The target is the flagellar hook-length control protein FliK from an unclassified Geomicrobium, possibly a single domain of it.

Target sequence: MLNYAFSVPRAGTITSISAYFSVTAALSLIGSSVTVNAQLFSSSTPNNTFTAIPGASVNLPPLTGVISLGQTLNNIVSGLSIPVTPQTRLLLVLSATSSGISLANVVEGYASAGISIS

Starting minibinder sequence: ETVEEIIEEIVEEAVEEFEEEAEELEEEGEEVEFNVTRIEAPNGTPLTPYVALQPYLDDDGNYNFGPARIKFVFVNINGRPVYVATMIQEKH

Predicted complex (target, then binder):
Amino acid sequence: MLNYAFSVPRAGTITSISAYFSVTAALSLIGSSVTVNAQLFSSSTPNNTFTAIPGASVNLPPLTGVISLGQTLNNIVSGLSIPVTPQTRLLLVLSATSSGISLANVVEGYASAGISIS
Amino acid sequence: ETVEEIIEEIVEEAVEEFEEEAEELEEEGEEVEFNVTRIEAPNGTPLTPYVALQPYLDDDGNYNFGPARIKFVFVNINGRPVYVATMIQEKH
């Protein structure tokens, strides 16, 4: 996991974060909701301790009810002005939350994301 | 008895499916990474299944992440949430 962190080589500003998720399979989403989130984490010391960057996060539209295979989700957060210093390490983490009363939920898909640093 | 065993089987099959796919891709000559994160929250700690995406710099100088094939699993065993994320990512 930490081997996917990268070092910023110069000072910059995070201006946007985007995410994409294409659903290939889902189990038991009736009565439940699943939301996929992309959150950027940083280590500004730098070291191996990462903290979430406030505001550098995007939620995809929630998956609810009957899911069409091949359903696609996307979102973008723009207009951010989050400074980063040289050598700051950045890590992009996808997570998912579930709500509802199902004993089991499974969501499978293909994911990608992007960020703009100016 | 059998409910707990069925739920554990769902988790095991989700992990095994992706592990087998990663092995097939490696046999075909692809370099891939397979990851599993399993989280049990016995004290109600607000945890979620998660994975990190591999970064790369595109031709326009933007940071991109993935693509990755991901499976998120949410199960509840007698009020104890268990979260699993499995992932296959081609190495860049």
């Amino acid at each position: 996991m930490l081997n996917y962190a990268f070092s910023v080589p110069r000072a910059g500003t995070i201006t946007s974060i985007s995410a994409y998720f294409s659903v290939t399979a889902a189990l038991s989403l009736i009565g439940s909701s699943v939301t996929v989130n992309a959150q950027l984490f940083s280590s500004s010391t730098p070291n191996n301790t990462f903290t979430a960057i406030p505001g550098a996060s995007v939620n995809l539209p929630p998956l609810t009810g009957v899911i069409s295979l091949g359903q696609t989700l996307n979102n973008i957060v723009s207009g951010l002005s989050i400074p980063v210093t040289p050598q700051t390490r950045l890590l992009l983490v996808l997570s998912a939350t579930s709500s509802g009363i199902s004993l089991a939920n499974v969501v499978e898909g293909y994911a990608s994301a992007g960020i703009s640093i100016s | 008895e059998t409910v707990e065993e069925i739920i554990e089987e769902i988790v095991e099959e989700a992990v095994e499916e992706f592990e087998e796919e990663a092995e097939e891709l490696e046999e075909e000559g692809e370099e891939v990474e397979f990851n599993v994160t399993r989280i049990e929250a016995p004290n109600g700690t607000p945890l979620t299944p998660y994975v990190a995406l591999q970064p790369y710099l595109d031709d326009d100088g933007n940071y991109n992440f993935g693509p990755a094939r991901i499976k998120f699993v949410f199960v509840n065993i007698n009020g104890r949430p268990v979260y699993v994320a499995t992932m296959i990512q081609e190495k860049h």

All structures are computed, and every statement about binding rests on a prediction rather than a measurement.

Round 1 applies P49F, Y63F and V73Y to the starting binder, which serves as the reference until a variant improves on it. P49 makes a backbone hydrogen bond to target A96, Y63 lies against target F6, I115 and I117, and V73 touches target V106. The predicted effect on binding is strongly detrimental. All three positions keep these contacts, but binder T48, Y50 and F72 lose target T97, M1 and S95, respectively, so neighboring packing may be disturbed.

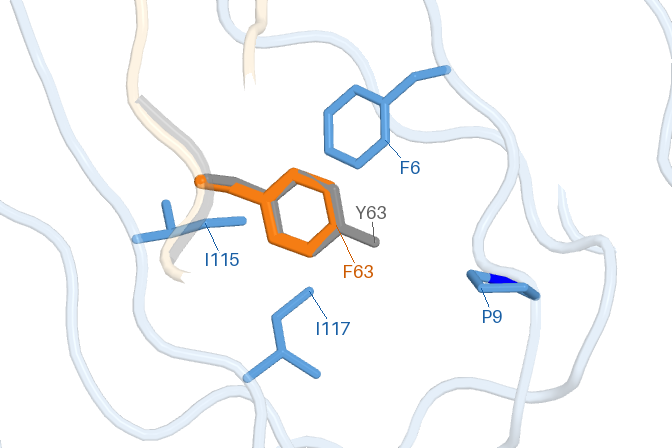
Binder edit Y63F near target F6, I115 and I117, with the old side chain gray, the new one orange and target residues blue. Each close-up shows one of several predicted models, with close polar atoms joined by dashes; the discussion ignores those that don't recur across predictions.

Round 2 combines G66L and F72M. G66 grazes target A111, while F72 rests on target S95 and A96 and pairs its backbone with target V107. The binding prediction is a large loss. M72 gives up S95, and L66 adds no packing. Losing either the aromatic ring or glycine's backbone freedom could be responsible.

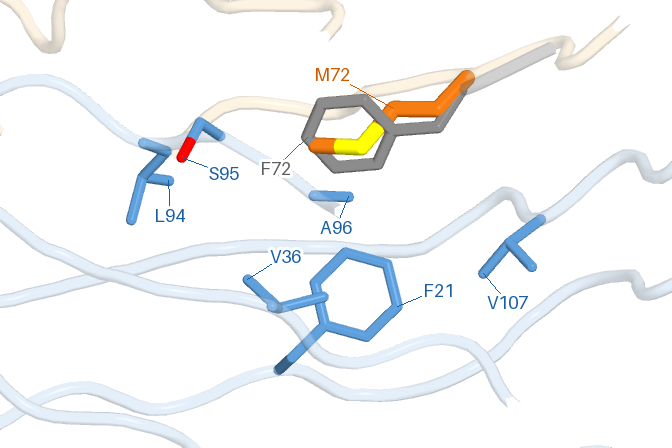
F72M beside target S95, A96 and V107.

Round 3 tests Y50Q, N64Y and F72L. Y50 covers target M1, V93 and S95, N64 skims target A113 and G114, and F72 meets target S95 and A96. These edits are predicted to compromise affinity. Q50 retains only V93, L72 only its backbone bond, and Y64 remains peripheral, suggesting that the smaller side chains cover the target less well than the original rings.

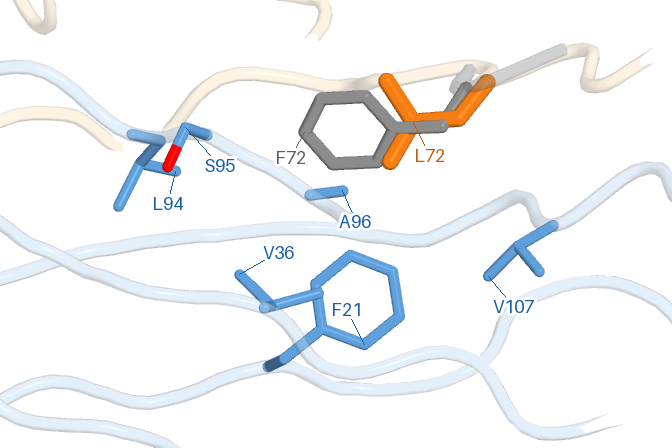
F72L with target S95, A96 and V107.

Round 4 introduces P55V, F74Y and Q89A. P55 touches target Y4 and F6, F74 nestles among target V34, A96, T97, S98 and N105, and Q89 brushes target Y4. In this variant, predicted recognition of the target is poorer. V55 and A89 lose Y4, and Y74 packs only against S98 and N105. The added hydroxyl may fit badly beside nonpolar V34 and A96.

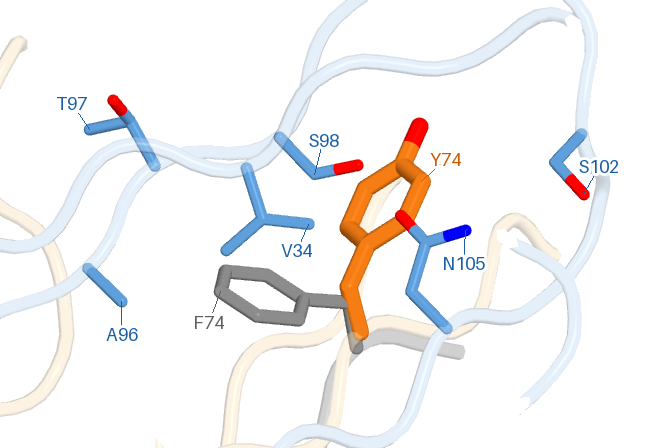
F74Y among target V34, A96, S98 and N105.

Round 5 makes T37V and P46T, at strand and loop positions that have no persistent target contact. The computed effect on binding is favorable, and this variant becomes the reference. Neither new residue engages the target, so contacts do not explain the gain. Valine's preference for strands might help the binder's own fold.

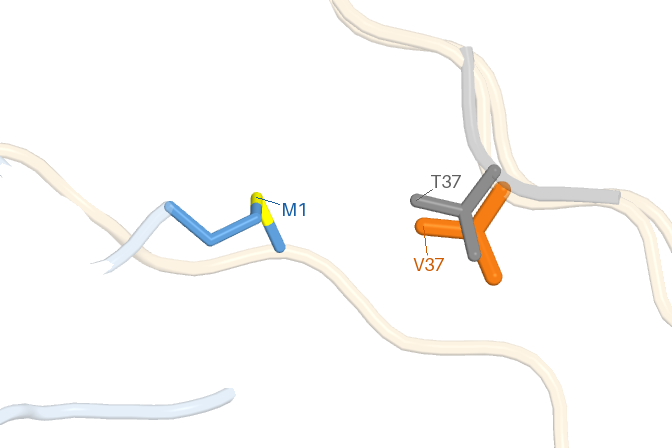
T37V with target M1.

Round 6 pairs F65I with P67R. F65 spans target F6, L92 and A113 through I115, whereas loop residue P67 lightly touches target A111 and S112. The predicted result is a large loss of binding. I65 picks up target S112 but loses F6, G114 and I115, and R67 reaches target Y110. Isoleucine probably cannot cover this broad hydrophobic patch, and removing proline may loosen the loop.

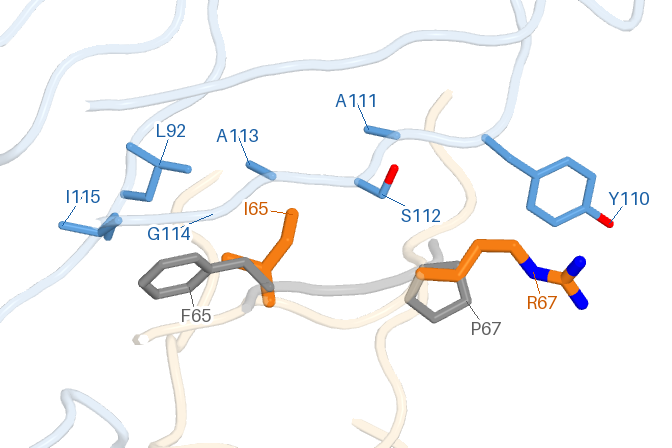
F65I and P67R near target L92, Y110, A113 and I115.

Round 7 tries Q54M and K71R. Q54 lies against target Y4, and K71 contacts target V106 and forms a salt bridge with target E108. The pair is predicted to leave affinity about the same and is not carried forward. M54 and R71 preserve these contacts, as might be expected when both side chains stay long and the positive charge remains.

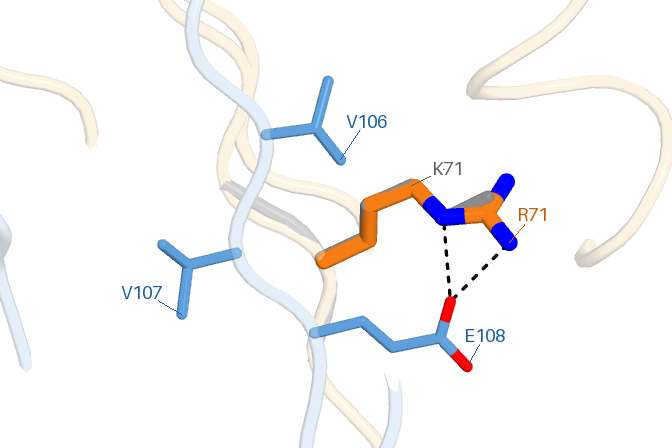
K71R beside target V106 and E108.

Round 8 brings together A52Q and F72A. A52 sits against target M1 and Y4, and F72 against target S95 and A96. Modelled recognition of the target is much poorer. Q52 hydrogen-bonds to the backbone of target L2 and Y4, but A72 keeps only its backbone bond, and the salt bridge from binder K71 disappears. The new polar contacts apparently cannot offset the missing ring, or glutamine itself crowds the site.

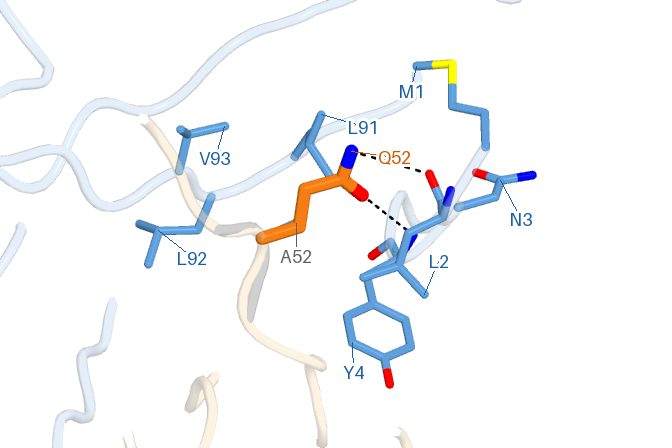
A52Q near target M1, L2, Y4 and L91.

Round 9 comprises E33Q, I70Y and F72W. E33 touches target Y4, I70 pairs its backbone with target G109, and F72 lies on target S95 and A96. The effect on predicted binding is severely detrimental. Q33 hydrogen-bonds to Y4, Y70 reaches target L94, and W72 adds target F21, V36, L94 and V107. However, binder T48, P49 and Y50 all lose contacts, including the backbone bond to A96, so the bulkier rings may pry that strand away.

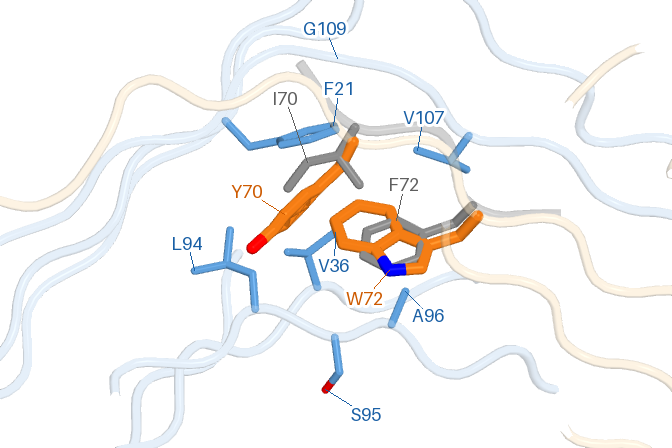
F72W and I70Y among target F21, V36, L94 and A96.

Round 10 tests E33F, N62Y and I70S. E33 rests on target Y4, N62 grazes target I115 and S116, and I70 bonds to the backbone of target G109. The prediction for binding is a heavy loss. F33 keeps Y4, Y62 leans on S116, and S70 keeps the backbone bond, while binder L53 and P55 lose target S112 and Y4, respectively. Isoleucine may suit this strand better than either serine or tyrosine.

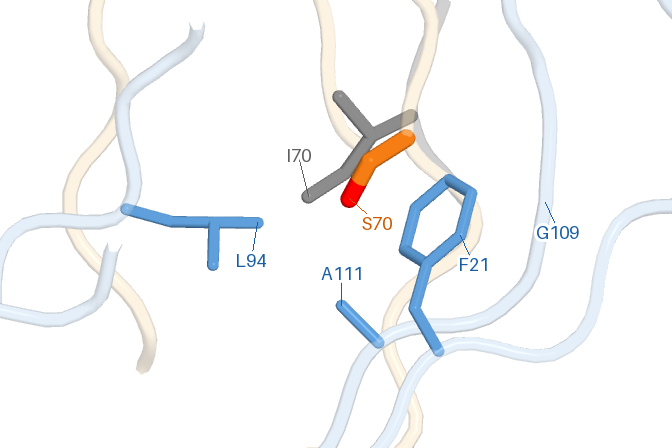
I70S near target F21, L94 and G109.

Round 11 introduces I10V, Y50R and L53A. I10 skims target V106, Y50 covers target M1, V93 and S95, and L53 fits against target L92, L94 and S112. These edits sharply compromise predicted affinity. V10 loses its contact, R50 loses M1, and A53 packs only against L94. Shortening leucine plausibly leaves a gap in a hydrophobic part of the interface.

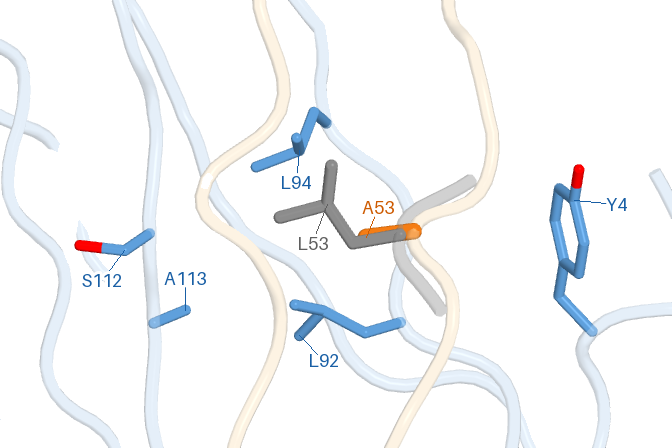
L53A beside target L92, L94 and S112.

Round 12 combines I10V, E33Q and F74A. I10 brushes target V106, E33 touches target Y4, and F74 fills the space around target V34, A96 to S98 and N105. Recognition of the target is predicted to be far poorer. V10 no longer reaches V106, Q33 keeps Y4, and A74 retains only a backbone bond to N105. The vacated site is the likeliest cause, although F74A is not tested alone.

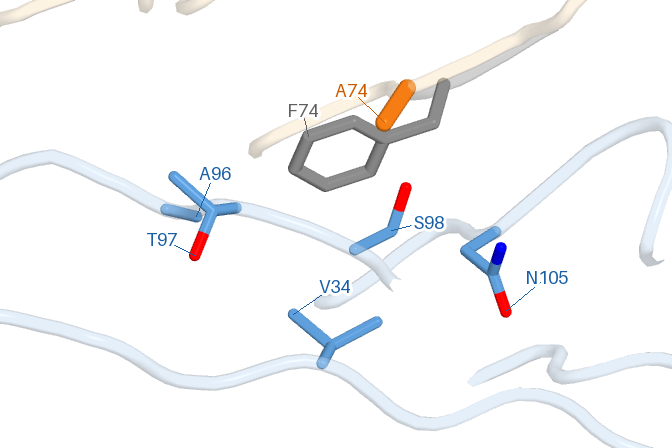
F74A with target V34, A96, T97 and N105.

Round 13 makes P67L, K71R and V75M. P67 grazes target A111 and S112, K71 pairs with target E108, and V75 rests on target A104. The modelled effect on binding is detrimental. R71 keeps the salt bridge, M75 makes only faint contact, and L67 reaches target Y110. As with P67R, binder L53 and P55 lose packing, which hints that the proline helps align the interface.

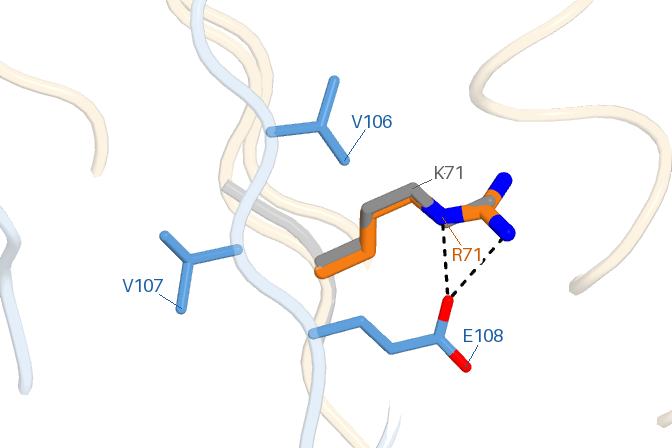
K71R next to target V106, V107 and E108.

Round 14 tries F18N, P55F and K71Y. Helix residue F18 lies against target E108, P55 meets target Y4 and F6, and K71 contacts target V106 and E108. The computed outcome is a large loss of binding. N18 leaves the interface, F55 loses Y4, and Y71 gives up V106 and trades the salt bridge for a hydrogen bond. Acidic E108 probably prefers a positive partner such as lysine or arginine.

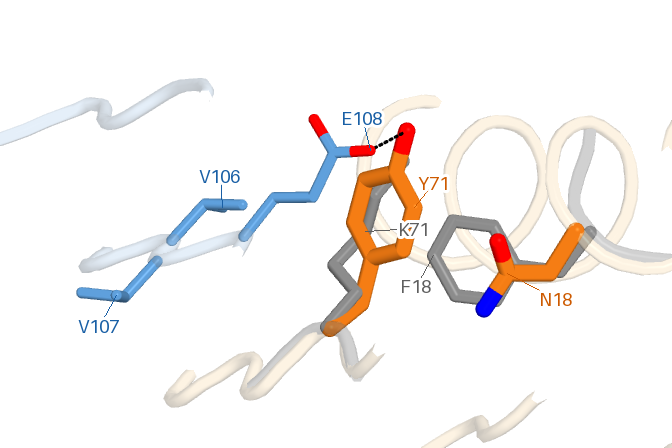
K71Y and F18N near target V106 and E108.

Round 15 applies N35T, V51G and L53Y. N35 has no lasting target contact, V51 pairs its backbone with target L94, and L53 touches target L92, L94 and S112. The combination is predicted to reduce affinity greatly. Both backbone bonds at 51 and 53 persist, T35 remains uninvolved, and Y53 exchanges S112 for target A111. Glycine may destabilize the strand, and tyrosine may overfill a space sized for leucine.

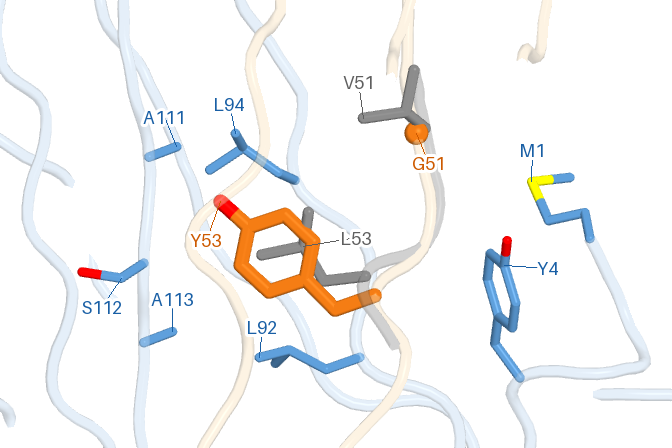
L53Y and V51G beside target L92, L94 and A111.

Round 16 introduces N43K, V75I and P81Y. N43 and P81 have no stable target contact, and V75 touches target A104. Predicted recognition of the target is better, making this variant the reference. K43 and Y81 remain outside the interface, and I75 only skims target L103 and A104. The contacts offer no clear explanation, although replacing a proline could favor the binder strand containing position 81.

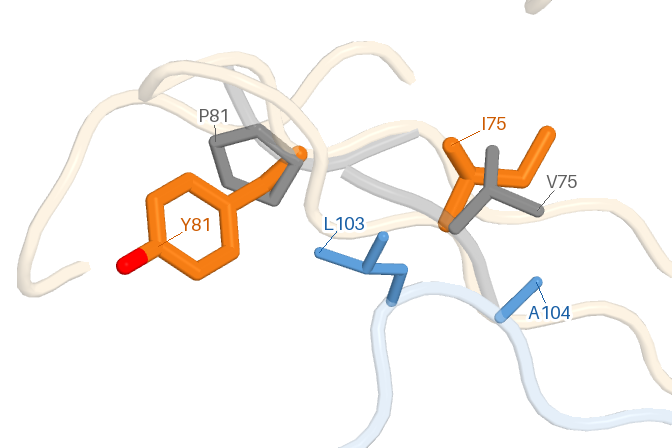
V75I and P81Y with target L103 and A104.

Round 17 pairs F18H with P49S. F18 lies against target E108, and P49 makes a backbone bond to target A96. The predicted effect on binding is strongly unfavorable. H18 hydrogen-bonds to E108 and S49 keeps the backbone bond, but binder E21 now sits near the like-charged E108. That repulsion, or a less rigid loop without proline, may contribute.

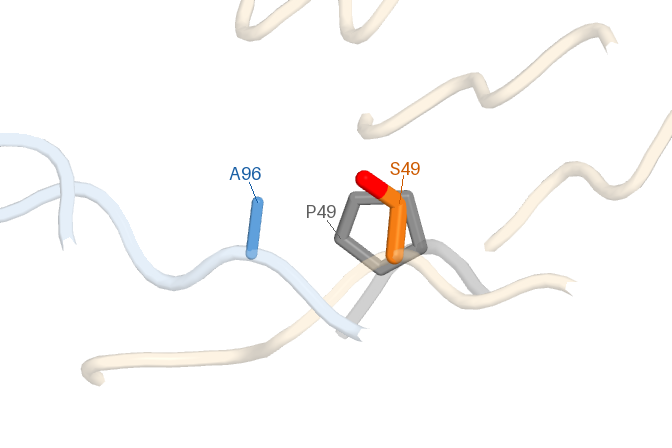
P49S beside target A96.

Round 18 tests E33D, R69L and F72M. E33 touches target Y4, R69 forms a salt bridge with target E108 and lies on target Y110, and F72 meets target S95 and A96. The binding prediction is a loss. D33 hydrogen-bonds to Y4, L69 packs against target G109 and Y110 without the salt bridge, and M72 shifts to target F21 and V107. The missing charge and ring are both plausible causes.

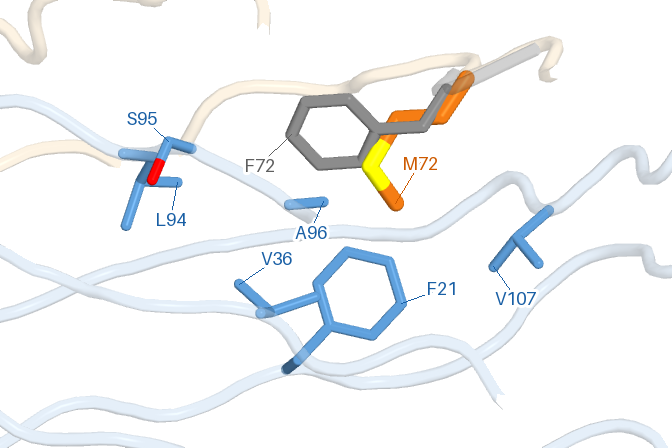
F72M among target F21, S95, A96 and V107.

Round 19 combines V51I, A68E and I75L. V51 and A68 pair their backbones with target L94 and A111, respectively, and I75 grazes target L103 and A104. These edits severely compromise predicted affinity. The backbone bonds survive and L75 packs against A104, while binder L53 loses target S112 and binder E21 approaches target E108. Glutamate at 68 may be poorly accommodated, but the contacts do not single out a cause.

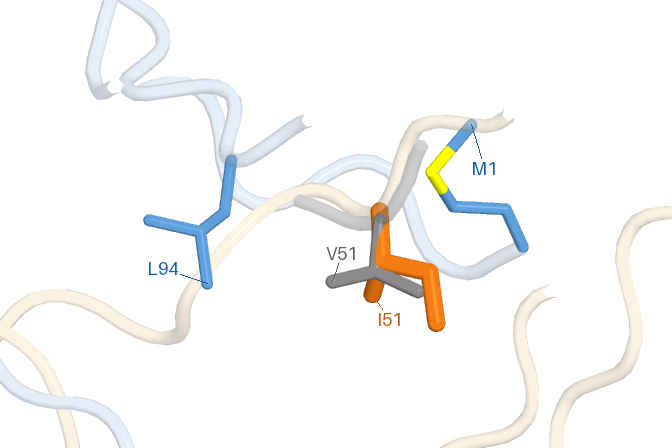
V51I near target M1 and L94.

The best design is the round 16 variant, carrying T37V, N43K, P46T, V75I and P81Y. It is predicted to bind far better than the starting binder, with a confidently modelled interface.

Final sequence: ETVEEIIEEIVEEAVEEFEEEAEELEEEGEEVEFNVVRIEAPKGTTLTPYVALQPYLDDDGNYNFGPARIKFVFININGRYVYVATMIQEKH

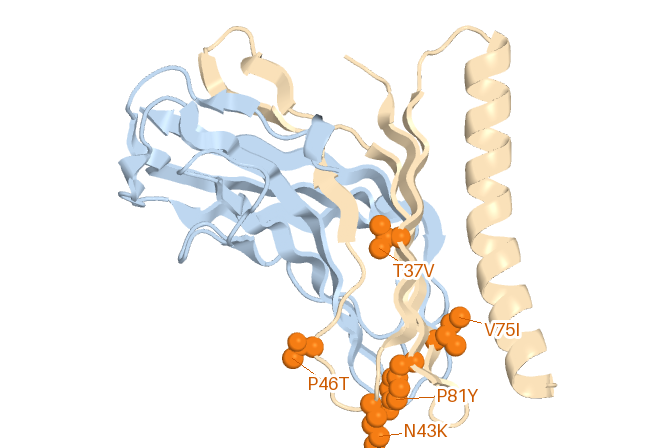
The final complex, with the target pale blue, the binder pale orange and side chains that differ from the start as orange spheres.

The predictions favor a binder that pairs its backbone with two target segments: binder 49, 51 and 53 with target L92 to A96, and alternating binder positions within 63 to 76 with target L103 to I115. On that framework, they favor aromatic side chains at binder 50, 63, 65, 72 and 74, especially phenylalanine at the last three, and leucine at 53 against target L92 and L94. Near target E108, they favor binder F18, arginine at 69 and lysine or arginine at 71.

Because edits come in groups, these preferences are inferences. The predictions discourage shrinking or enlarging the side chains at binder 53, 70, 72 and 74, replacing the prolines at 49, 55 and 67, and bringing acidic residues toward target E108. Extra contacts alone do not ensure a predicted gain, and both improvements come from edits at the margin of the interface or outside it, which leave its core intact.